Researcher: The target is a toxin-antitoxin system antitoxin component from Gammaproteobacteria: MSLPIGDYHPAVPRQDDFWEDLGIPERGARLYTALHSGLPYEVFERLAHYTDLNRSTLAEHLGIAPATLQRRLKVRRFNAEESDRLFRLAAVYKAALDLFEGDTEATRLWLANPVHGLGNSRPLEMLATSAETQAVLDLIGRLEHGVVA

The starting antibody Fv, with its heavy chain (HC) and light chain (LC) each numbered sequentially, is: VH: EVQLVESGGGLVQPGGSLRLSCAASGFTFSKYYINWVRQAPGKGLEWVGEIKNKTDSYTTHYAESVKGRFTISRDDSKNSLYLQMNSLKTEDTAVYYCARGHAGRYRRLGLVGGFYPWGQGTTVTVSS VL: DIVMTQTPLSLSVTPGQPASISCKSSQSLVDSNGKTYLNWVLQKPGQSPQRLIYEASNRYSGVPDRFSGSGSGTDFTLKISRVEAEDVGVYYCMQNLKYATFGQGTKLEIK

Predicted structure:
Amino acid sequence: MSLPIGDYHPAVPRQDDFWEDLGIPERGARLYTALHSGLPYEVFERLAHYTDLNRSTLAEHLGIAPATLQRRLKVRRFNAEESDRLFRLAAVYKAALDLFEGDTEATRLWLANPVHGLGNSRPLEMLATSAETQAVLDLIGRLEHGVVA
Amino acid sequence: EVQLVESGGGLVQPGGSLRLSCAASGFTFSKYYINWVRQAPGKGLEWVGEIKNKTDSYTTHYAESVKGRFTISRDDSKNSLYLQMNSLKTEDTAVYYCARGHAGRYRRLGLVGGFYPWGQGTTVTVSS
Amino acid sequence: DIVMTQTPLSLSVTPGQPASISCKSSQSLVDSNGKTYLNWVLQKPGQSPQRLIYEASNRYSGVPDRFSGSGSGTDFTLKISRVEAEDVGVYYCMQNLKYATFGQGTKLEIK
């Protein structure tokens, strides 16, 4: 695979091109294959930048031990379970980015703050289980539909 | 990067007028409230006023010390904020900063942080 | 208007020693959803103000963990566990529950 031009991964994700900018498929069999094969380490680095977290803090939120993260850096690829957690973070980030209409600064702040509708938990700290992640996505859905301008 | 840059400061006599500008870049200016904050020489920070966004009807609010003399306006098409200062007094001598605040919608969604970014400031000197 | 009162107005601290700054508001800064509208701001010599703490106790990214905020309602404290030379400047508390008002500022100097 050769991408001499057009391998575009901006430091600030675009709302309409988020999955392209992150470098993973959004849905379907291509996504399932990518998760089973393992996502590239670069996805973790991009998400760390999007969330304004250092690597050790992000790994902690994703349940990745420090020694494991160091091995993934050398191999440049995550396993399937880790890749699923990265994808769930990406989905939460994208949903929040849509809530704030592409405002990446507001998205970062919202994800890092205690949220009343989540029992004052921080969304970035709710990535350890799929049930917690779904609660964040459900809240974002309610906020999108219940907000009166 | 998000940025605010003030300009238009200078020397003016008591009773005179001056118009300050604040140019915004790196963010969607029209979605935010913008504030003016001033600092007299050797003194602390003093909030001057706020202008809201289009959704909130561009409503303004002023500190009592400047009410009736100062007017805040904005031009979203130029990413610009203005402070018109009339009937200036020596106590209006200060560095004037513009600073970005969150709109009511963002606060209702849970974003309650303070001002960011701040400009570098522009100096107004009112003296005879 | 909500009045913000800081004490002390000046501190002179030996490097490595702790510092503590008090801020008191004339009315509660907690809204009906339990959010606290208290911020701490630092102005270093010759610079524009910069953000330190939001919601009384939350550090912004890049703020060293030797800075900590606490308090609720009307009484708030900023602590620096070990003061360093780069911490010199004027510290302000600021409420943003209803528009904005600042405390008088606390000037921190190194002995």

Modeller: Every structure and binding outcome discussed here is a computational prediction, not a measurement.

Researcher: The first round is LC N58→L, in CDR-L2. What happens?

Modeller: The asparagine hydrogen-bonds to target R122. With leucine the design ranks about the same, so the starting sequence remains the working design. Leucine rests against target P114 instead, and that nonpolar contact may roughly offset the lost bond.

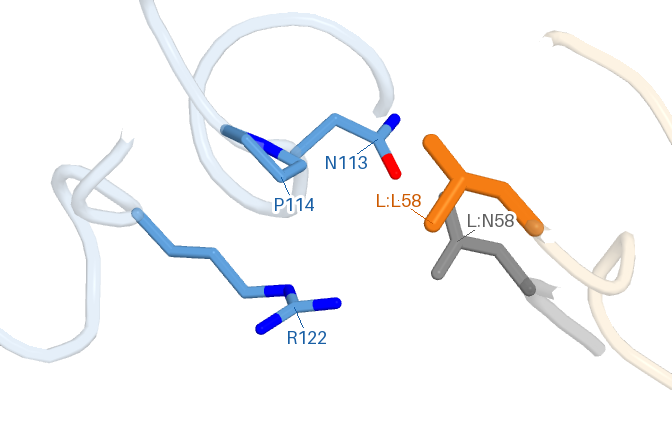
LC N58→L, with the old side chain in gray, the new one in orange, and target N113, P114 and R122 in blue. Each close-up shows one of several predicted models, with close polar atoms joined by dashes; only those that persist from model to model count as bonds in the text.

Researcher: What about HC Y106→V, in CDR-H3?

Modeller: This tyrosine lies against target F100, D103 and A106, and hydrogen-bonds to D103. Valine ranks far worse and is dropped. No reliable placement of the antibody emerges, perhaps because a short, branched side chain supplies neither the ring's broad surface nor its hydroxyl.

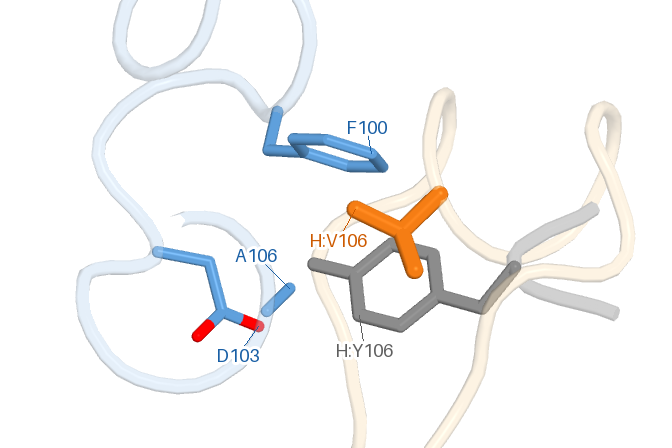
HC Y106→V, shown with target F100, D103 and A106.

Researcher: How does LC K98→E, in CDR-L3, fare?

Modeller: The lysine makes no consistent contact with the target. The substitution is computed to be favorable and enters the working design. Glutamate has no lasting partner either, and LC K35 loses its hydrogen bond to the backbone of target P114. The contacts do not explain the gain.

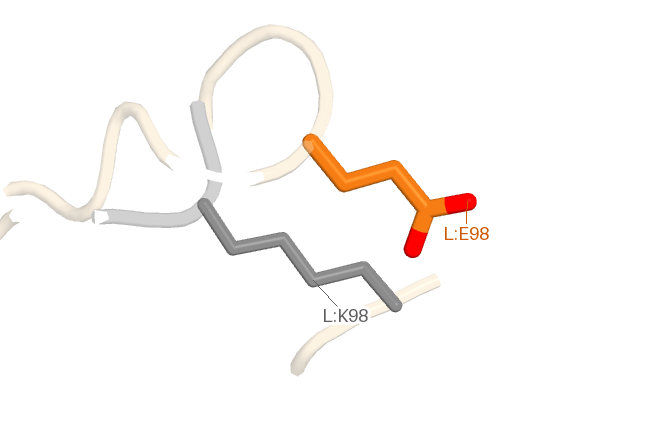
LC K98→E, with no target residue near enough to be drawn.

Researcher: And HC Y106→L?

Modeller: This again replaces the tyrosine that meets target F100, D103 and A106. It is predicted to impair binding greatly, so tyrosine stays. The variant has no trustworthy bound arrangement, which suggests that a hydrophobic side chain larger than valine is still not enough.

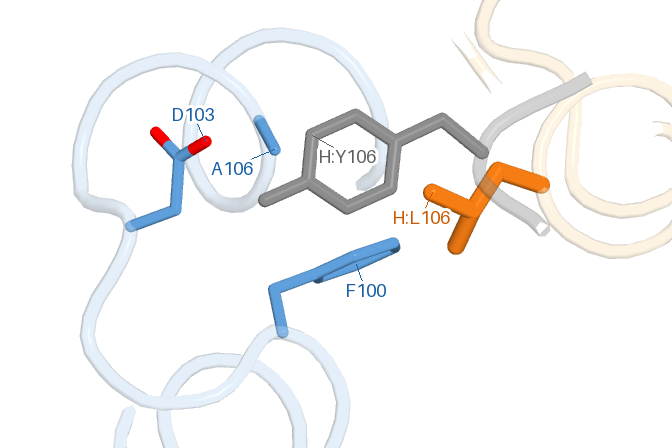
HC Y106→L beside target F100, D103 and A106.

Researcher: What does HC L111→V do in the same loop?

Modeller: The leucine sits on a hydrophobic patch formed by target F100, A106, L109 and W110. Valine ranks far worse and is not kept. It touches the same residues, but the antibody shifts. HC R100 loses its salt bridge to target E105, LC R51 forms one with that glutamate, and LC Y54 meets target L109. The shorter side chain probably reaches the patch only by disturbing the surrounding fit.

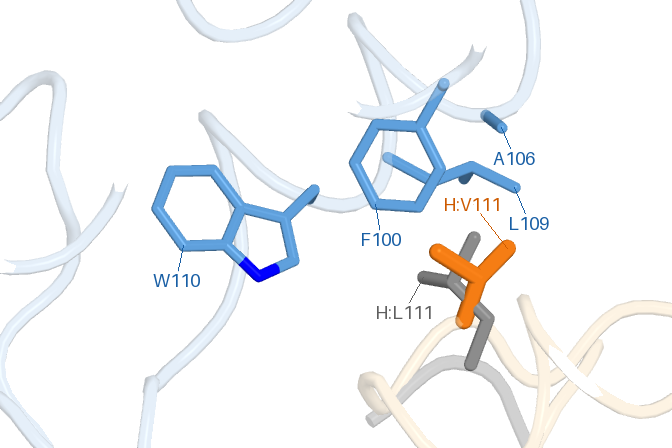
HC L111→V with target F100, A106, L109 and W110.

Researcher: How does HC Y106→N compare with the working design?

Modeller: The tyrosine provides the hydrogen bond to target D103 along with its packing there and against F100 and A106. Asparagine is computed to be strongly unfavorable and is set aside. Where the antibody sits becomes uncertain. An amide can donate hydrogen bonds, but it likely lacks the reach and surface this site needs.

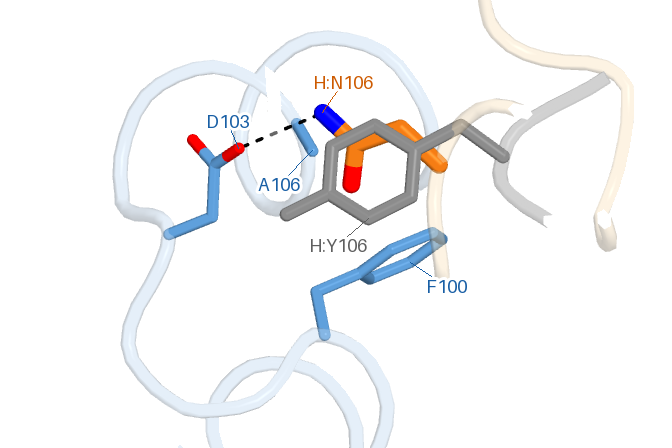
HC Y106→N, drawn with target F100, D103 and A106.

Researcher: What comes of LC K35→Y, in CDR-L1?

Modeller: In the working design, the lysine only grazes target P114. Tyrosine is predicted to improve binding and is carried forward alongside LC K98→E. It packs against target H116, and a flat aromatic ring plausibly suits that histidine better than a flexible, charged chain does.

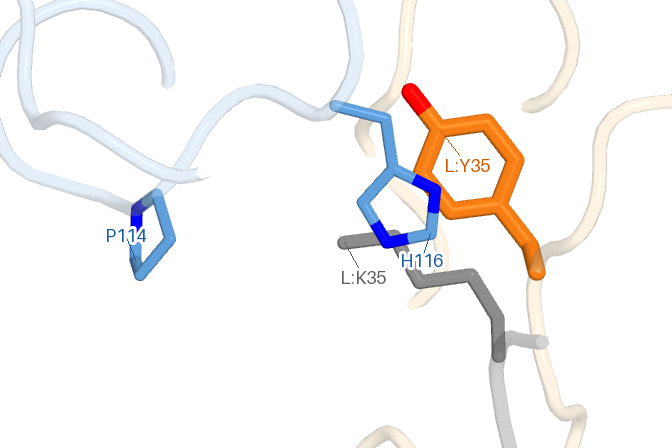
LC K35→Y beside target P114 and H116.

Researcher: And if that position changes again, with LC Y35→L?

Modeller: That removes the ring lying against target H116. The design ranks far worse, and tyrosine is retained. Leucine finds no stable contact, so the benefit seems to depend on tyrosine's shape or reach more than on hydrophobicity alone.

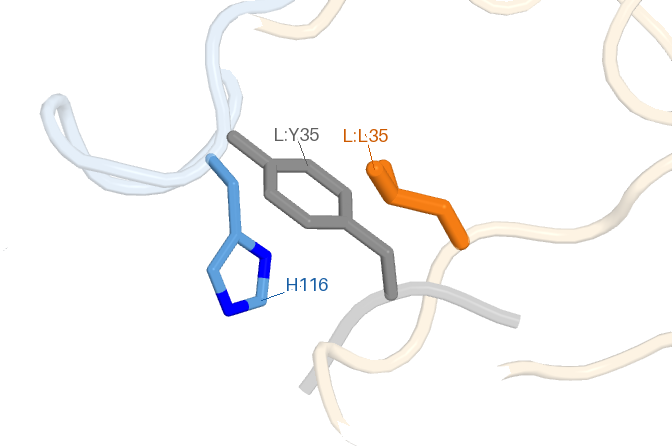
LC Y35→L with target H116.

Researcher: The next round is HC R105→L, in CDR-H3. What is the result?

Modeller: Arginine hydrogen-bonds to the backbone of target L99. Replacing it is computed to be highly unfavorable, so the working design is unchanged. Leucine touches target V147 instead. Its side chain cannot hydrogen-bond, and the new nonpolar contact apparently fails to make up for what arginine provides.

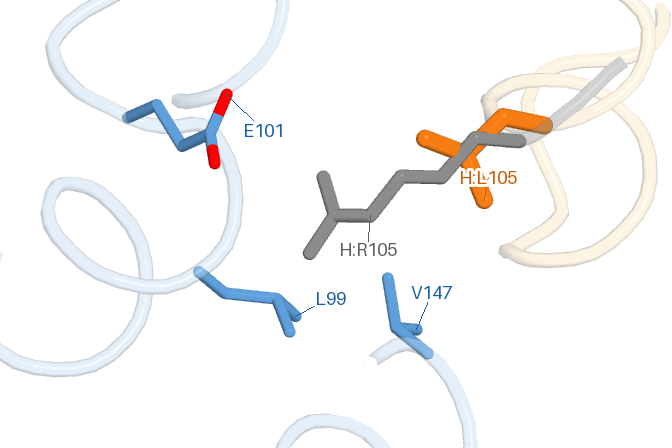
HC R105→L, shown with target L99, E101 and V147.

Researcher: What about HC R105→G?

Modeller: The starting point is the same arginine, bonded to the target L99 backbone. Glycine ranks far worse and is discarded. It has no regular contact with the target. HC K31 gains hydrogen bonds to the backbones of target F100 and E101, while HC Y32 stops packing against target D103. Losing the side chain, and possibly loosening the loop, seems to outweigh the new bonds.

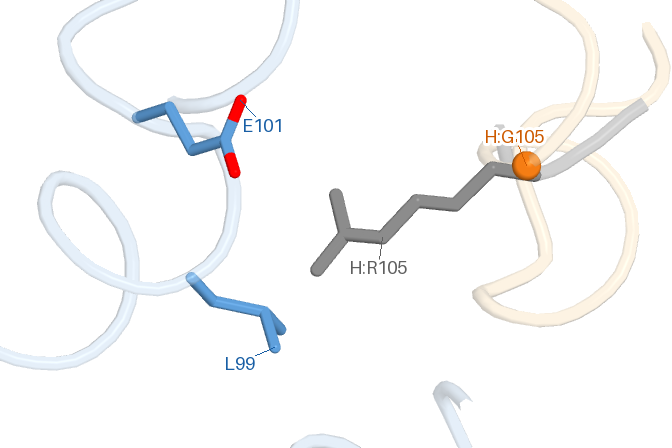
HC R105→G beside target L99 and E101.

Researcher: And HC R105→N?

Modeller: Here an amide replaces the guanidinium group of the arginine that reaches target L99. The design ranks worse, though less severely than with leucine or glycine, and arginine stays. Asparagine holds no persistent contact. Its polarity may soften the loss, but all three variants suggest that arginine's length and charged, hydrogen-bonding tip matter.

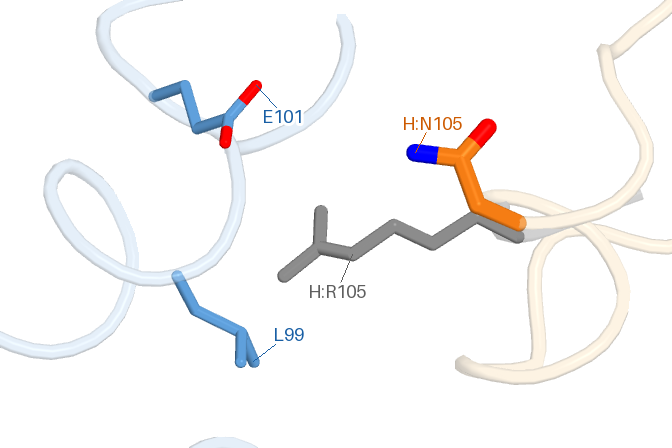
HC R105→N with target L99 and E101.

Researcher: How does LC E55→W, in CDR-L2, turn out?

Modeller: The glutamate hydrogen-bonds to target H116 in the working design. Tryptophan is predicted to impair binding severely and is not adopted. There is no dependable complex from which to read new contacts. Plausibly, the substitution removes a hydrogen-bond acceptor and adds more bulk than the site can hold.

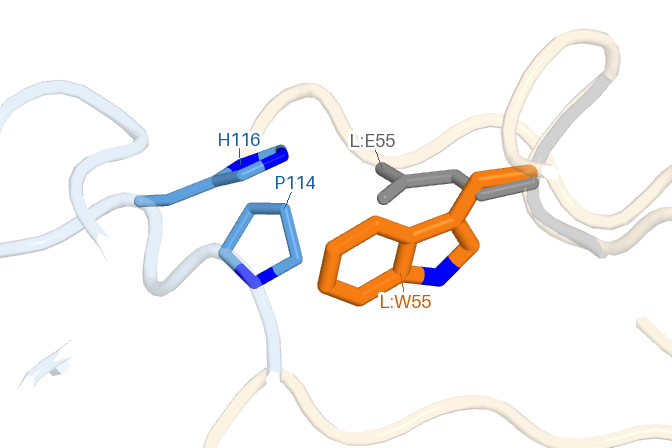
LC E55→W, with the variant overlaid on the earlier design's pose, beside target P114 and H116.

Researcher: What happens at the neighboring framework position with LC Y54→L?

Modeller: This tyrosine hydrogen-bonds to target N113. Leucine is computed to be unfavorable, so tyrosine remains. The new side chain does not settle against the target. The missing bond might contribute, but one substitution cannot separate that from a poor fit of leucine itself.

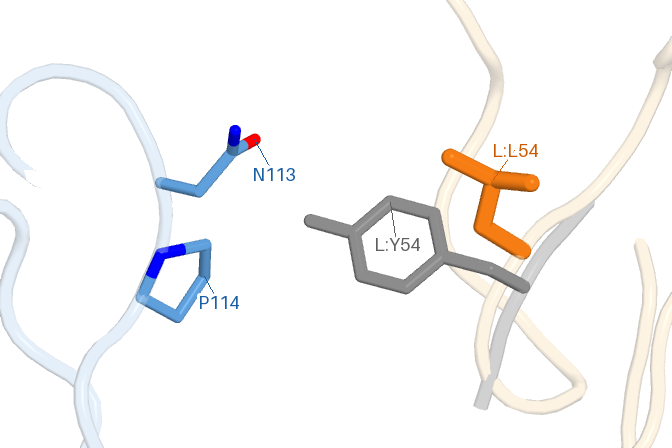
LC Y54→L, drawn with target N113 and P114.

Researcher: What does HC Y106→R give?

Modeller: Tyrosine's partners are still target F100, A106 and the acidic D103. Arginine ranks far worse and is left out. Although it could in principle pair with an aspartate, no convincing binding position is found. Together with valine, leucine and asparagine, this suggests that the site needs a rigid ring, perhaps with its hydroxyl too.

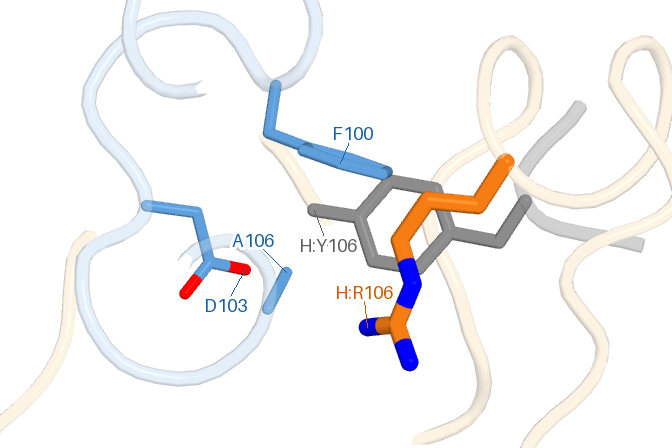
HC Y106→R with target F100, D103 and A106.

Researcher: How about HC H102→F, also in CDR-H3?

Modeller: The histidine makes only glancing contact with target L109. With phenylalanine the design ranks better, and it becomes the working design. The new ring packs against that leucine, probably because a slightly larger, nonpolar ring matches an aliphatic side chain better than polar imidazole does.

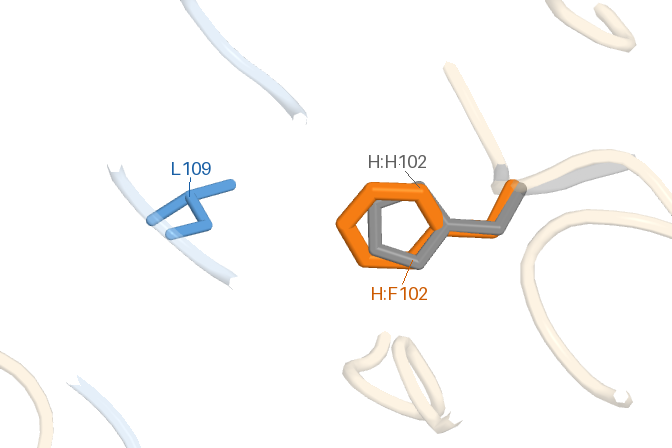
HC H102→F beside target L109.

Researcher: And HC F102→A?

Modeller: This trims the side chain resting on target L109 to a methyl group. It is computed to be strongly unfavorable, so phenylalanine is kept. Alanine loses steady contact with the target, supporting the idea that this position needs enough bulk to span the gap.

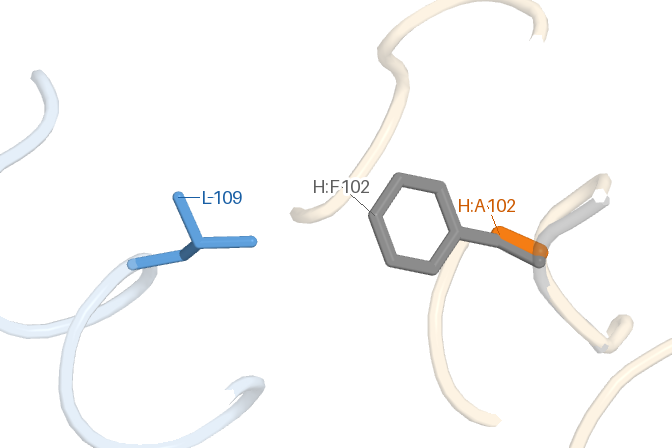
HC F102→A, shown with target L109.

Researcher: What is the effect of LC Y54→T?

Modeller: The tyrosine still hydrogen-bonds to target N113. Threonine leaves the ranking essentially unchanged, and the working design keeps tyrosine. Like leucine, threonine makes no sustained contact, so losing the bond cannot by itself explain leucine's penalty. A small polar residue may suit these surroundings better, but the contacts do not settle it.

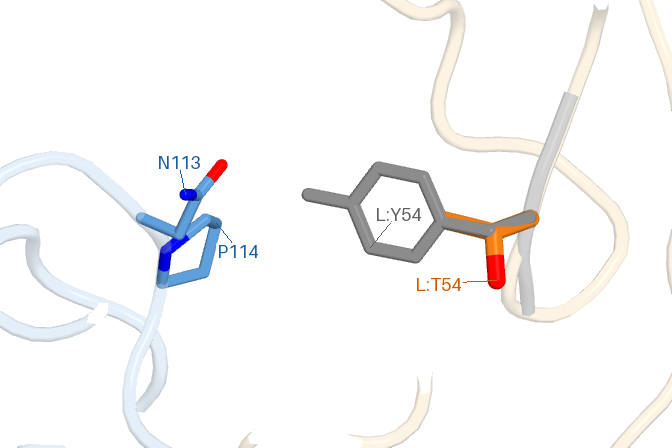
LC Y54→T with target N113 and P114.

Researcher: Which design is best overall?

Modeller: The one carrying LC K98→E, LC K35→Y and HC H102→F. It ranks far better than the start, and its interface is predicted with confidence. Its sequence is: VH: EVQLVESGGGLVQPGGSLRLSCAASGFTFSKYYINWVRQAPGKGLEWVGEIKNKTDSYTTHYAESVKGRFTISRDDSKNSLYLQMNSLKTEDTAVYYCARGFAGRYRRLGLVGGFYPWGQGTTVTVSS VL: DIVMTQTPLSLSVTPGQPASISCKSSQSLVDSNGYTYLNWVLQKPGQSPQRLIYEASNRYSGVPDRFSGSGSGTDFTLKISRVEAEDVGVYYCMQNLEYATFGQGTKLEIK

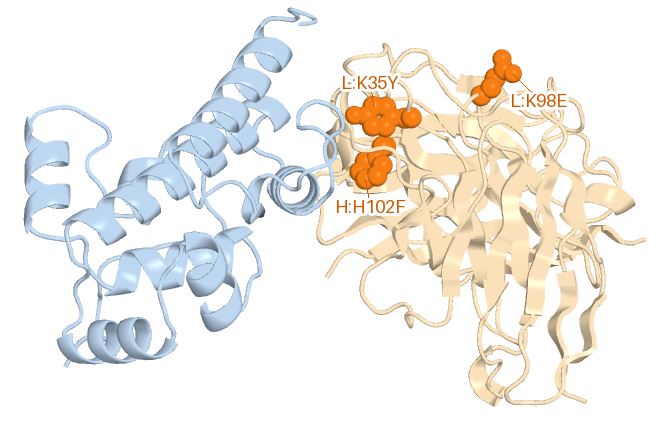
The whole final complex, with the target in pale blue, the binder in pale orange, and side chains that differ from the start as orange spheres.

Researcher: So what does this target want from a binder?

Modeller: The predictions favor a CDR-H3 that covers the target's hydrophobic helical surface with well-matched side chains. That means tyrosine at HC 106 for target F100, D103 and A106, leucine at HC 111 for the patch around target W110, and phenylalanine at HC 102 for target L109. Arginine is preferred at HC 105, where it reaches the target L99 backbone.

HC L109 adds packing against target L99, F100 and L143, and a backbone hydrogen bond to W110. HC K31 and HC R100 form salt bridges with target E101 and E105 respectively, while HC Y32 bonds to target D103. These binder positions are never varied, so their value is inferred from contacts alone.

On the light chain, the predictions favor engaging target H116 with both an aromatic ring at LC 35 and glutamate at LC 55. Glutamate is preferred to lysine at LC 98 for unclear reasons, and LC 54 tolerates tyrosine or threonine. They argue against replacing HC Y106 or HC R105, shortening HC L111 or HC F102, placing tryptophan at LC 55, or putting leucine at LC 35 or LC 54.